# Side-chain changes in an antibody Fv against a phage tail assembly chaperone

A binder to this site must cover nonpolar helical surface while accommodating the acidic and basic side chains among it. The target is the phage XkdN-like tail assembly chaperone (TAC) of *Desulfuromonas thiophila*. All structures and binding outcomes here are computed, and none is measured experimentally.

Target: MKLQKMTQAWFDLPGDPDGAAFEIKHLRAGEIAKITEATSKRRFEFRKGESGELEPIPIFETDGAGERERVIAEAVAGWKNILDADGAPLECTAENRLRLCRELSEADFAALVLFVQDCRRKLAAEIKKQDEAREKN

Starting Fv: VH: EVQLVQSGAEVKKPGSSVKVSCKASGYTFTYNYINWVRQAPGQGLEWMGEILALYGWAFYAQKFQGRVTITADKSTSTAYMELSSLRSEDTAVYYCARDNFKSWFLVGFDYWGQGTTVTVSS VL: DIQMTQSPSSLSASVGDRVTITCRISENIINGLAWYQQKPGKAPKLLIYAASNLEDGVPSRFSGSGSGTDFTLTISSLQPEDFATYYCQHIFFESYTFGQGTKLEIK

The predicted pose of the binder on its target:
Amino acid sequence: MKLQKMTQAWFDLPGDPDGAAFEIKHLRAGEIAKITEATSKRRFEFRKGESGELEPIPIFETDGAGERERVIAEAVAGWKNILDADGAPLECTAENRLRLCRELSEADFAALVLFVQDCRRKLAAEIKKQDEAREKN
Amino acid sequence: EVQLVQSGAEVKKPGSSVKVSCKASGYTFTYNYINWVRQAPGQGLEWMGEILALYGWAFYAQKFQGRVTITADKSTSTAYMELSSLRSEDTAVYYCARDNFKSWFLVGFDYWGQGTTVTVSS
Amino acid sequence: DIQMTQSPSSLSASVGDRVTITCRISENIINGLAWYQQKPGKAPKLLIYAASNLEDGVPSRFSGSGSGTDFTLTISSLQPEDFATYYCQHIFFESYTFGQGTKLEIK
Repeated sequence: MKLQKMTQAWFDLPGDPDGAAFEIKHLRAGEIAKITEATSKRRFEFRKGESGELEPIPIFETDGAGERERVIAEAVAGWKNILDADGAPLECTAENRLRLCRELSEADFAALVLFVQDCRRKLAAEIKKQDEAREKN
Repeated sequence: EVQLVQSGAEVKKPGSSVKVSCKASGYTFTYNYINWVRQAPGQGLEWMGEILALYGWAFYAQKFQGRVTITADKSTSTAYMELSSLRSEDTAVYYCARDNFKSWFLVGFDYWGQGTTVTVSS
Repeated sequence: DIQMTQSPSSLSASVGDRVTITCRISENIINGLAWYQQKPGKAPKLLIYAASNLEDGVPSRFSGSGSGTDFTLTISSLQPEDFATYYCQHIFFESYTFGQGTKLEIK
């Protein structure tokens, strides 16, 4: 049994004036499942059916903001050139990963969310390529 | 209202390339994924790849890696899919579709282009 | 790699019938599944996202259920306009795979 060689990688944030970069780690399916469960609830809405009677429709409601925060908190292993409001370096701690999500502008947070998603896609593709090379041997 | 309008039908010879366009309107193009899906006559749907215009990073289904190129032009809100080395089995309707991104892990393609028929024949 | 099996491949039913279509996935995807309707000559239309959530404008006779590996689309009372092909889609972040489709024909 061998551990996976690549489980995280560094990615530069494109066009950032401070040269920000993030170390992104691979999240396994079980880790993703836990986040989804923690940010989702089931409730019912009643809507008129074809016969005019109210019918319960199950809704799987997701706390989208909470989901985005948790994914960033779990997927970001490190960063460079992230500054606090006074321009001092902000350390990549669990607390500060949540601060990042909560204290960025809406636009910067939306861009960060999408950046992390693209990094995770690149990392997952590289891991899959490595696994296929192992199985060939 | 969200609209995706694709370029017109194309007839191509084997070995050539086709480039299909998808012009988006009614939403913030830069912050949403565009996906490409094809459907051969009488067949199911087949995902080809996606792009986010914000970073210009494209991701491809392994089957199409090396033959497909997906790009986006932020200034015109237009995505492009180019398929090279065409074969007769590439005859299909090609769709662009927006990823609604309602949840990080639970997305769906909520708006689709009208489709572009590409016919590959001698 | 994630495998998807959609069943049945075709189905005949009468107006007013309750119709059930299933999608089985080889891995636990929690609720990362969408359902689409496609009529001949038209682009697919999103019906259900996140396994059970109705897209805006979709009639309440459509419902989705299931989690993990087994998912179901139900039409509670079939209408003439529901003649179409239906697709499930796995949308978990690493794979966007469509099921093979179910052609629903009205008797």

Binder residues carry H: (heavy) or L: (light), and target residues have no prefix. Numbering is sequential along each chain. Each mutant is compared with its parent, the best design so far, which stays unless a replacement is stated.

## Y to R at position H:55, L to T at position H:106

H:Y55 in CDR-H2 contacts P14, L114 and F115 and hydrogen-bonds to the A111 backbone, while H:L106 grazes T62. The calculation disfavors the mutant. H:R55 only brushes A111, and H:T106 has no steady partner. Lost aromatic packing is a likely cause, though neither change is isolated.

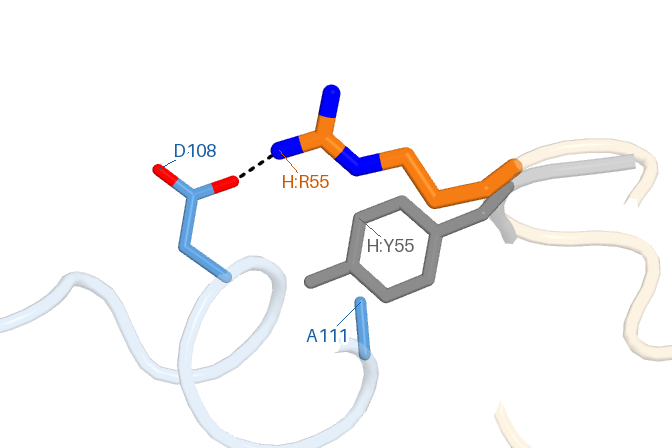
Y to R at position H:55 near D108 and A111, with the parent overlaid on the new pose (old side chain gray, new orange, target blue). The close-ups each come from a single predicted structure, whose polar contacts are dashed; a bond that most other predictions lack is treated as absent in the text.

## F to I at position H:59

H:F59 lies against D118, R121 and K122. The change is predicted to destabilize the complex strongly. No reliable pose emerges, but branched isoleucine may substitute poorly for a flat ring.

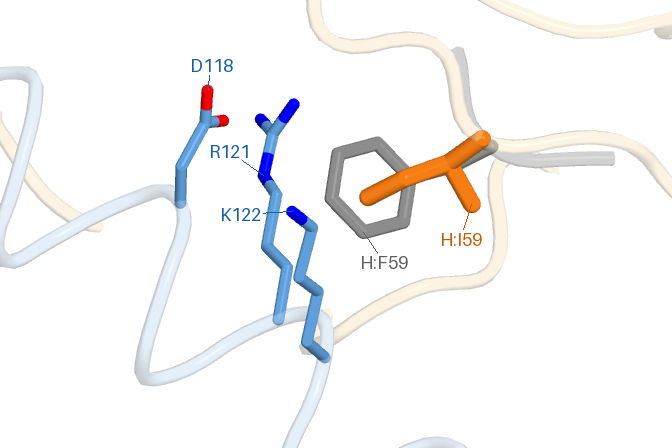
F to I at position H:59, with D118, R121 and K122.

## F to N at position H:59

Here an amide replaces the same ring over D118, R121 and K122. This is predicted to be deleterious. H:N59 merely skims those residues, probably being too short and polar to cover their aliphatic portions.

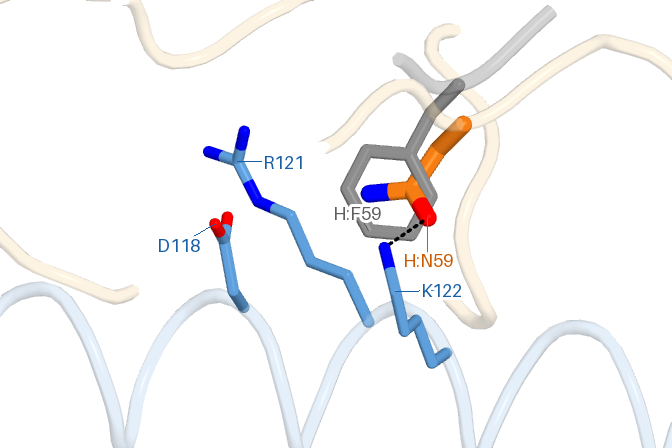
F to N at position H:59, with D118, R121 and K122.

## W to Q at position H:57, W to T at position H:104

H:W57 covers F115, D118, C119 and K122. H:W104 in CDR-H3 sits among E67, R68, V71, I72, V113, V116 and Q117. The pair is strongly disfavored by the calculation. The mutant cannot be placed confidently, plausibly because so much packing surface is removed.

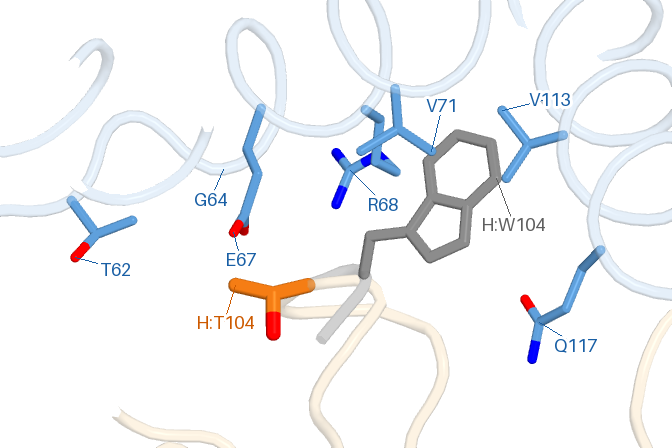
W to T at position H:104, with E67, R68, V71, V113 and Q117.

## W to F at position H:104

Besides occupying that pocket, H:W104 hydrogen-bonds to E67 through its backbone. The change is predicted to stabilize the complex, and the mutant becomes the parent. H:F104 retains that bond and most packing, and adds a backbone bond to Q117. The smaller ring may fit more comfortably.

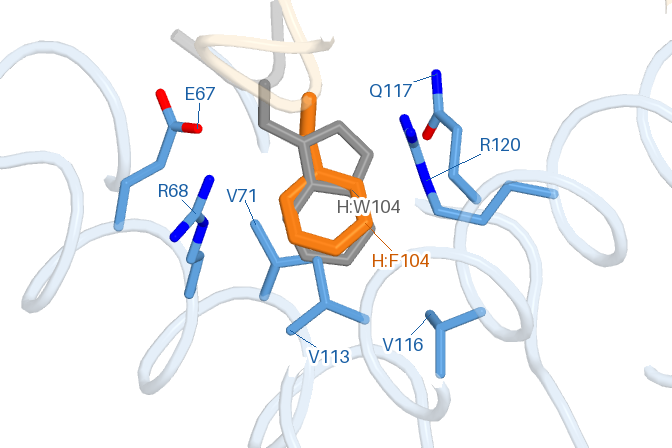
W to F at position H:104, with E67, R68, V71, V113 and Q117.

## F to E at position L:93, E to D at position L:94

In the parent's CDR-L3, L:F93 has no steady contact, and the L:E94 backbone bonds to R121. The calculation favors the pair, and both changes carry forward. L:E93 meets A124, while L:D94 touches A125 and forms a salt bridge with K128. Acidic groups plausibly suit this basic stretch, though either change could be responsible.

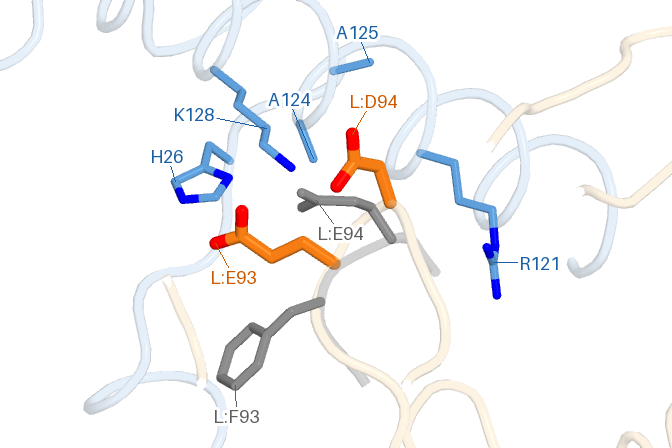
F to E at position L:93 and E to D at position L:94, with R121, A124, A125 and K128.

## F to N at position H:59

In the updated parent, H:F59 still rests on D118, R121 and K122. Asparagine is predicted to be strongly deleterious. It makes only glancing contacts, and the L:D94 bridge to K128 disappears, suggesting that the ring also supports neighboring interactions.

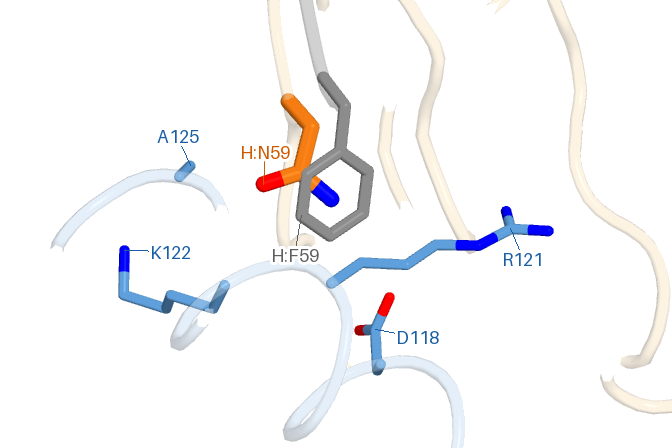
F to N at position H:59, with D118, R121, K122 and A125.

## Y to E at position H:33, S to N at position H:103

H:Y33 in CDR-H1 touches L114 and hydrogen-bonds to D118, while H:S103 bonds to E67. The calculation strongly disfavors this mutant. No dependable pose results. Repulsion between H:E33 and D118 is plausible, but H:N103 may also contribute.

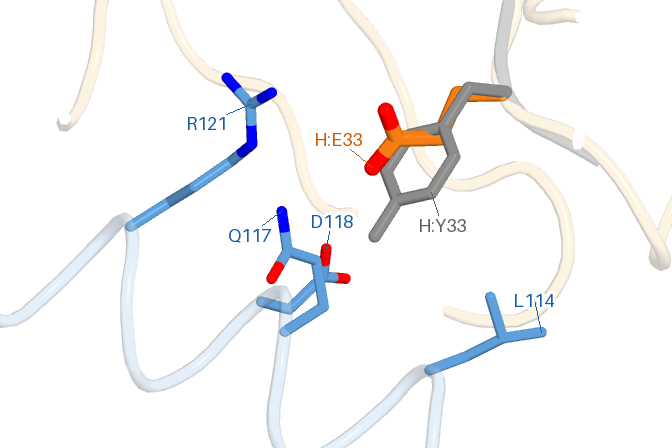
Y to E at position H:33, overlaid on the parent's pose, with L114, Q117, D118 and R121.

## L to F at position H:52, F to L at position H:104

H:L52 touches L114, and H:F104 occupies the pocket around V71 and V113. A large destabilization is predicted. H:F52 still meets L114, and H:L104 keeps most pocket contacts but loses V116. H:Y31 loses A111 and L114. These modest differences do not clearly explain so large a penalty.

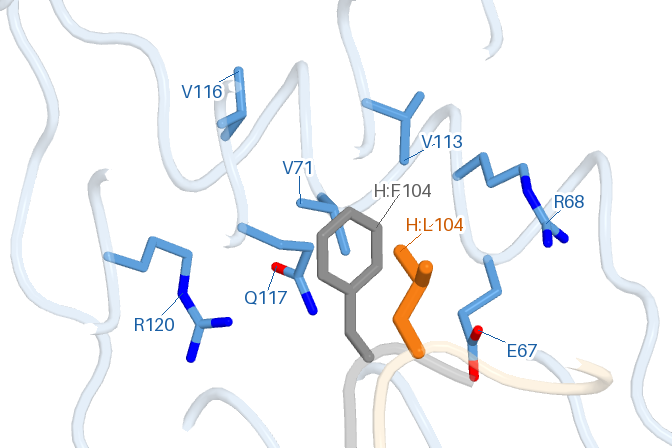
F to L at position H:104, with V71, V113, V116 and Q117.

## L to F at position H:52, Y to A at position H:55

H:L52 and H:Y55 share L114, and the tyrosine also reaches L13, P14, F115 and the A111 backbone. The mutant is predicted to be strongly deleterious. H:F52 gains F115 and D118, but H:A55 scarcely reaches the target. Losing the tyrosine, crowding by H:F52, or both may be responsible.

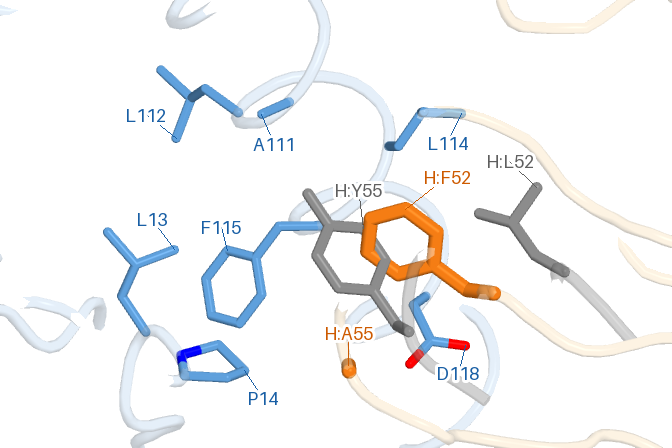
L to F at position H:52 and Y to A at position H:55, with P14, L114, F115 and D118.

## N to H at position H:32

H:N32 makes no lasting target contact. The change is predicted to be neutral and is not retained. Histidine also finds no partner, which probably explains the indifference.

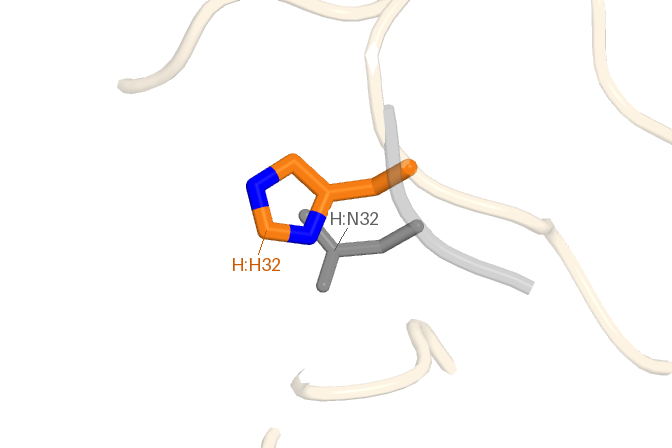
N to H at position H:32, with no target residue close enough to draw.

## W to T at position H:57, Y to F at position L:96

H:W57 spans F115, D118, C119 and K122, and L:Y96 hydrogen-bonds to R121. Together the changes are predicted to destabilize the complex. H:T57 contacts only D118, gaining a hydrogen bond as H:Y33 loses its own. L:F96 lacks the hydroxyl to bond R121. Reduced packing and lost bonds could both matter.

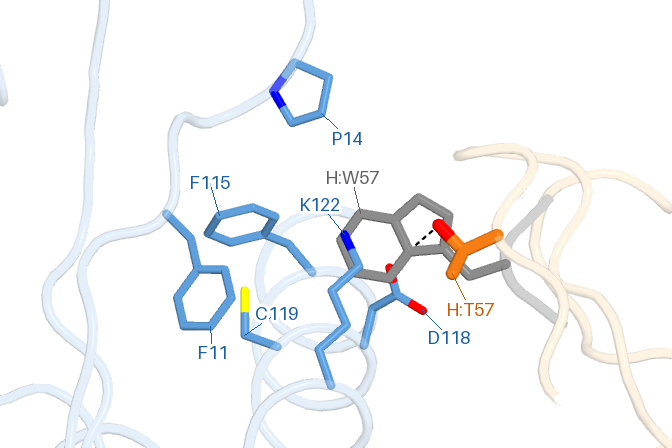
W to T at position H:57, with F115, D118, C119 and K122.

## T to A at position H:30, F to M at position H:101

H:T30 has no steady partner, whereas H:F101 lies against V113, L114 and Q117. This mutant is predicted to be beneficial and becomes the parent. H:A30 stays unengaged, the H:M101 backbone bonds to R68, and H:L54 and H:F104 gain L114. Flexible methionine may let the loop settle, but its effect is not isolated.

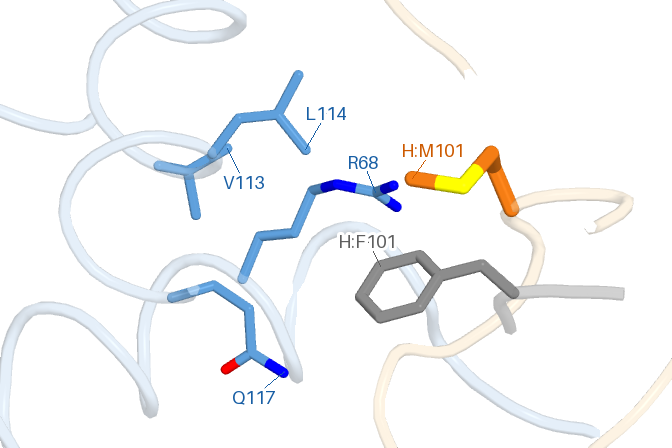
F to M at position H:101, with R68, V113, L114 and Q117.

## F to N at position H:105, A to S at position L:50

H:F105 covers I32, I35, E67 and V71, while L:A50 grazes F60 and T62. The pair is disfavored by the calculation. The pose shifts, with H:N105 against A33 and T36 and L:S50 brushing F60. An amide probably suits the ring's largely nonpolar patch poorly, though serine may contribute.

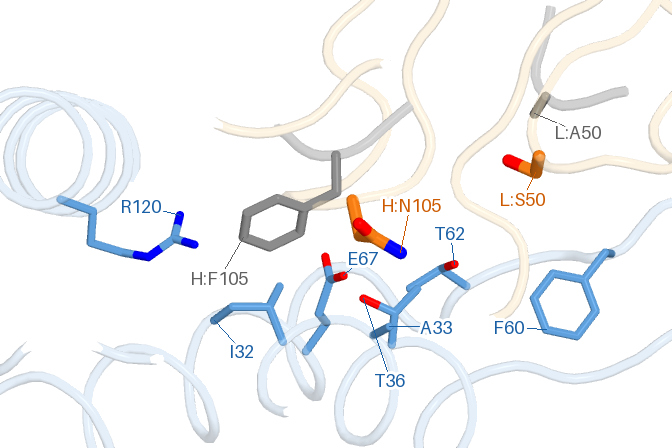
F to N at position H:105 and A to S at position L:50, with I32, A33, T36 and F60.

## N to H at position H:32, Y to R at position H:33

H:N32 is unengaged, and H:Y33 hydrogen-bonds to D118. The predicted effect is neutral, so the parent stays. H:H32 finds no partner, while H:R33 forms a salt bridge with D118 and bonds to Q117 and the L114 backbone. Lost packing elsewhere and the approach of H:E50 to like-charged D118 may offset these gains.

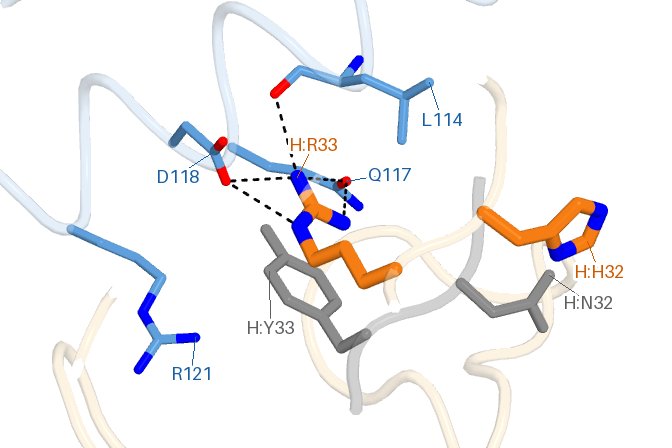
N to H at position H:32 and Y to R at position H:33, with L114, Q117 and D118.

## K to F at position H:102, N to H at position L:31

H:K102 lightly touches T62 and G64, and L:N31 rests on F60. The calculation disfavors the combination. H:F102 makes no steady contact, and L:H31 only brushes I32. Losing the H:M101 bond to R68 and the L:D94 bridge to R120 suggests a partly indirect cost.

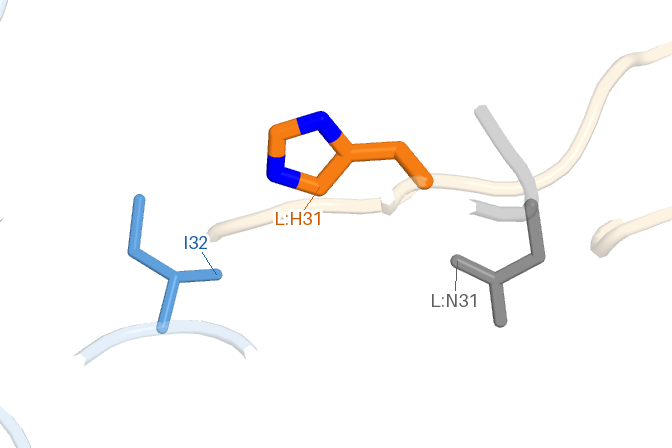
N to H at position L:31 near I32, with the parent overlaid on the new pose.

## W to F at position H:57, F to W at position H:59

H:W57 contacts F11, D118, C119 and K122, beside H:F59 on D118, R121 and K122. The exchange is predicted to be deleterious. H:F57 retains only D118, while H:W59 bonds to D118 and still covers R121 and K122. Ring size at each position appears to matter beyond aromaticity.

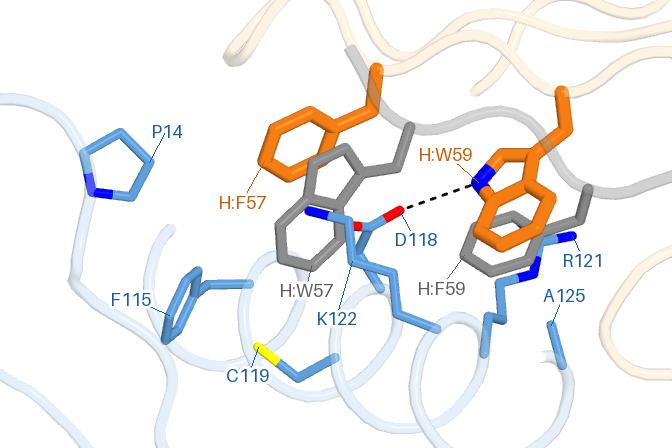
W to F at position H:57 and F to W at position H:59, with D118, C119, R121 and K122.

## The final design and the target's preferences

The best design combines H:A30, H:M101, H:F104, L:E93 and L:D94, and the calculation strongly favors it over the start.

Final Fv: VH: EVQLVQSGAEVKKPGSSVKVSCKASGYTFAYNYINWVRQAPGQGLEWMGEILALYGWAFYAQKFQGRVTITADKSTSTAYMELSSLRSEDTAVYYCARDNMKSFFLVGFDYWGQGTTVTVSS VL: DIQMTQSPSSLSASVGDRVTITCRISENIINGLAWYQQKPGKAPKLLIYAASNLEDGVPSRFSGSGSGTDFTLTISSLQPEDFATYYCQHIFEDSYTFGQGTKLEIK

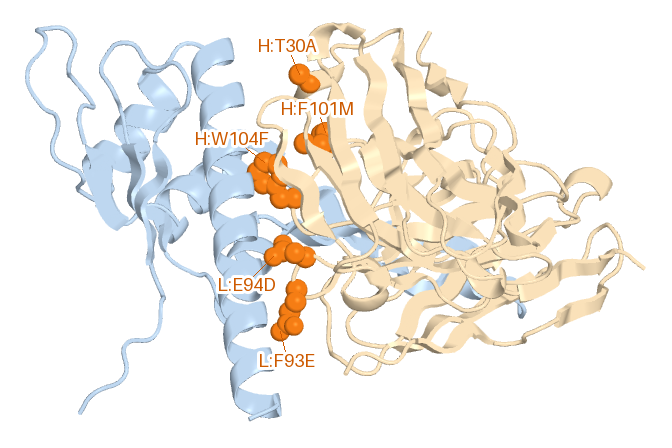
The final complex, with the target pale blue, the binder pale orange and changed side chains as orange spheres.

The predictions favor aromatic cover along the L114 to K122 helix from H:Y55, H:W57 and H:F59, with the most direct evidence for H:F59. They prefer phenylalanine to tryptophan at H:104 and support keeping H:F105 over I32 and V71. Methionine at H:101 is favored alongside H:A30.

Around this core, the favored design offers hydrogen-bond donors to D118 (H:33) and E67 (H:103). Acidic H:E50 pairs with R121, and L:D94 ends up bridging R120 and R121. The predictions argue against shrinking the core rings to small or polar side chains, exchanging the rings at H:57 and H:59, or placing an acid at H:33, although much of this evidence comes from paired changes.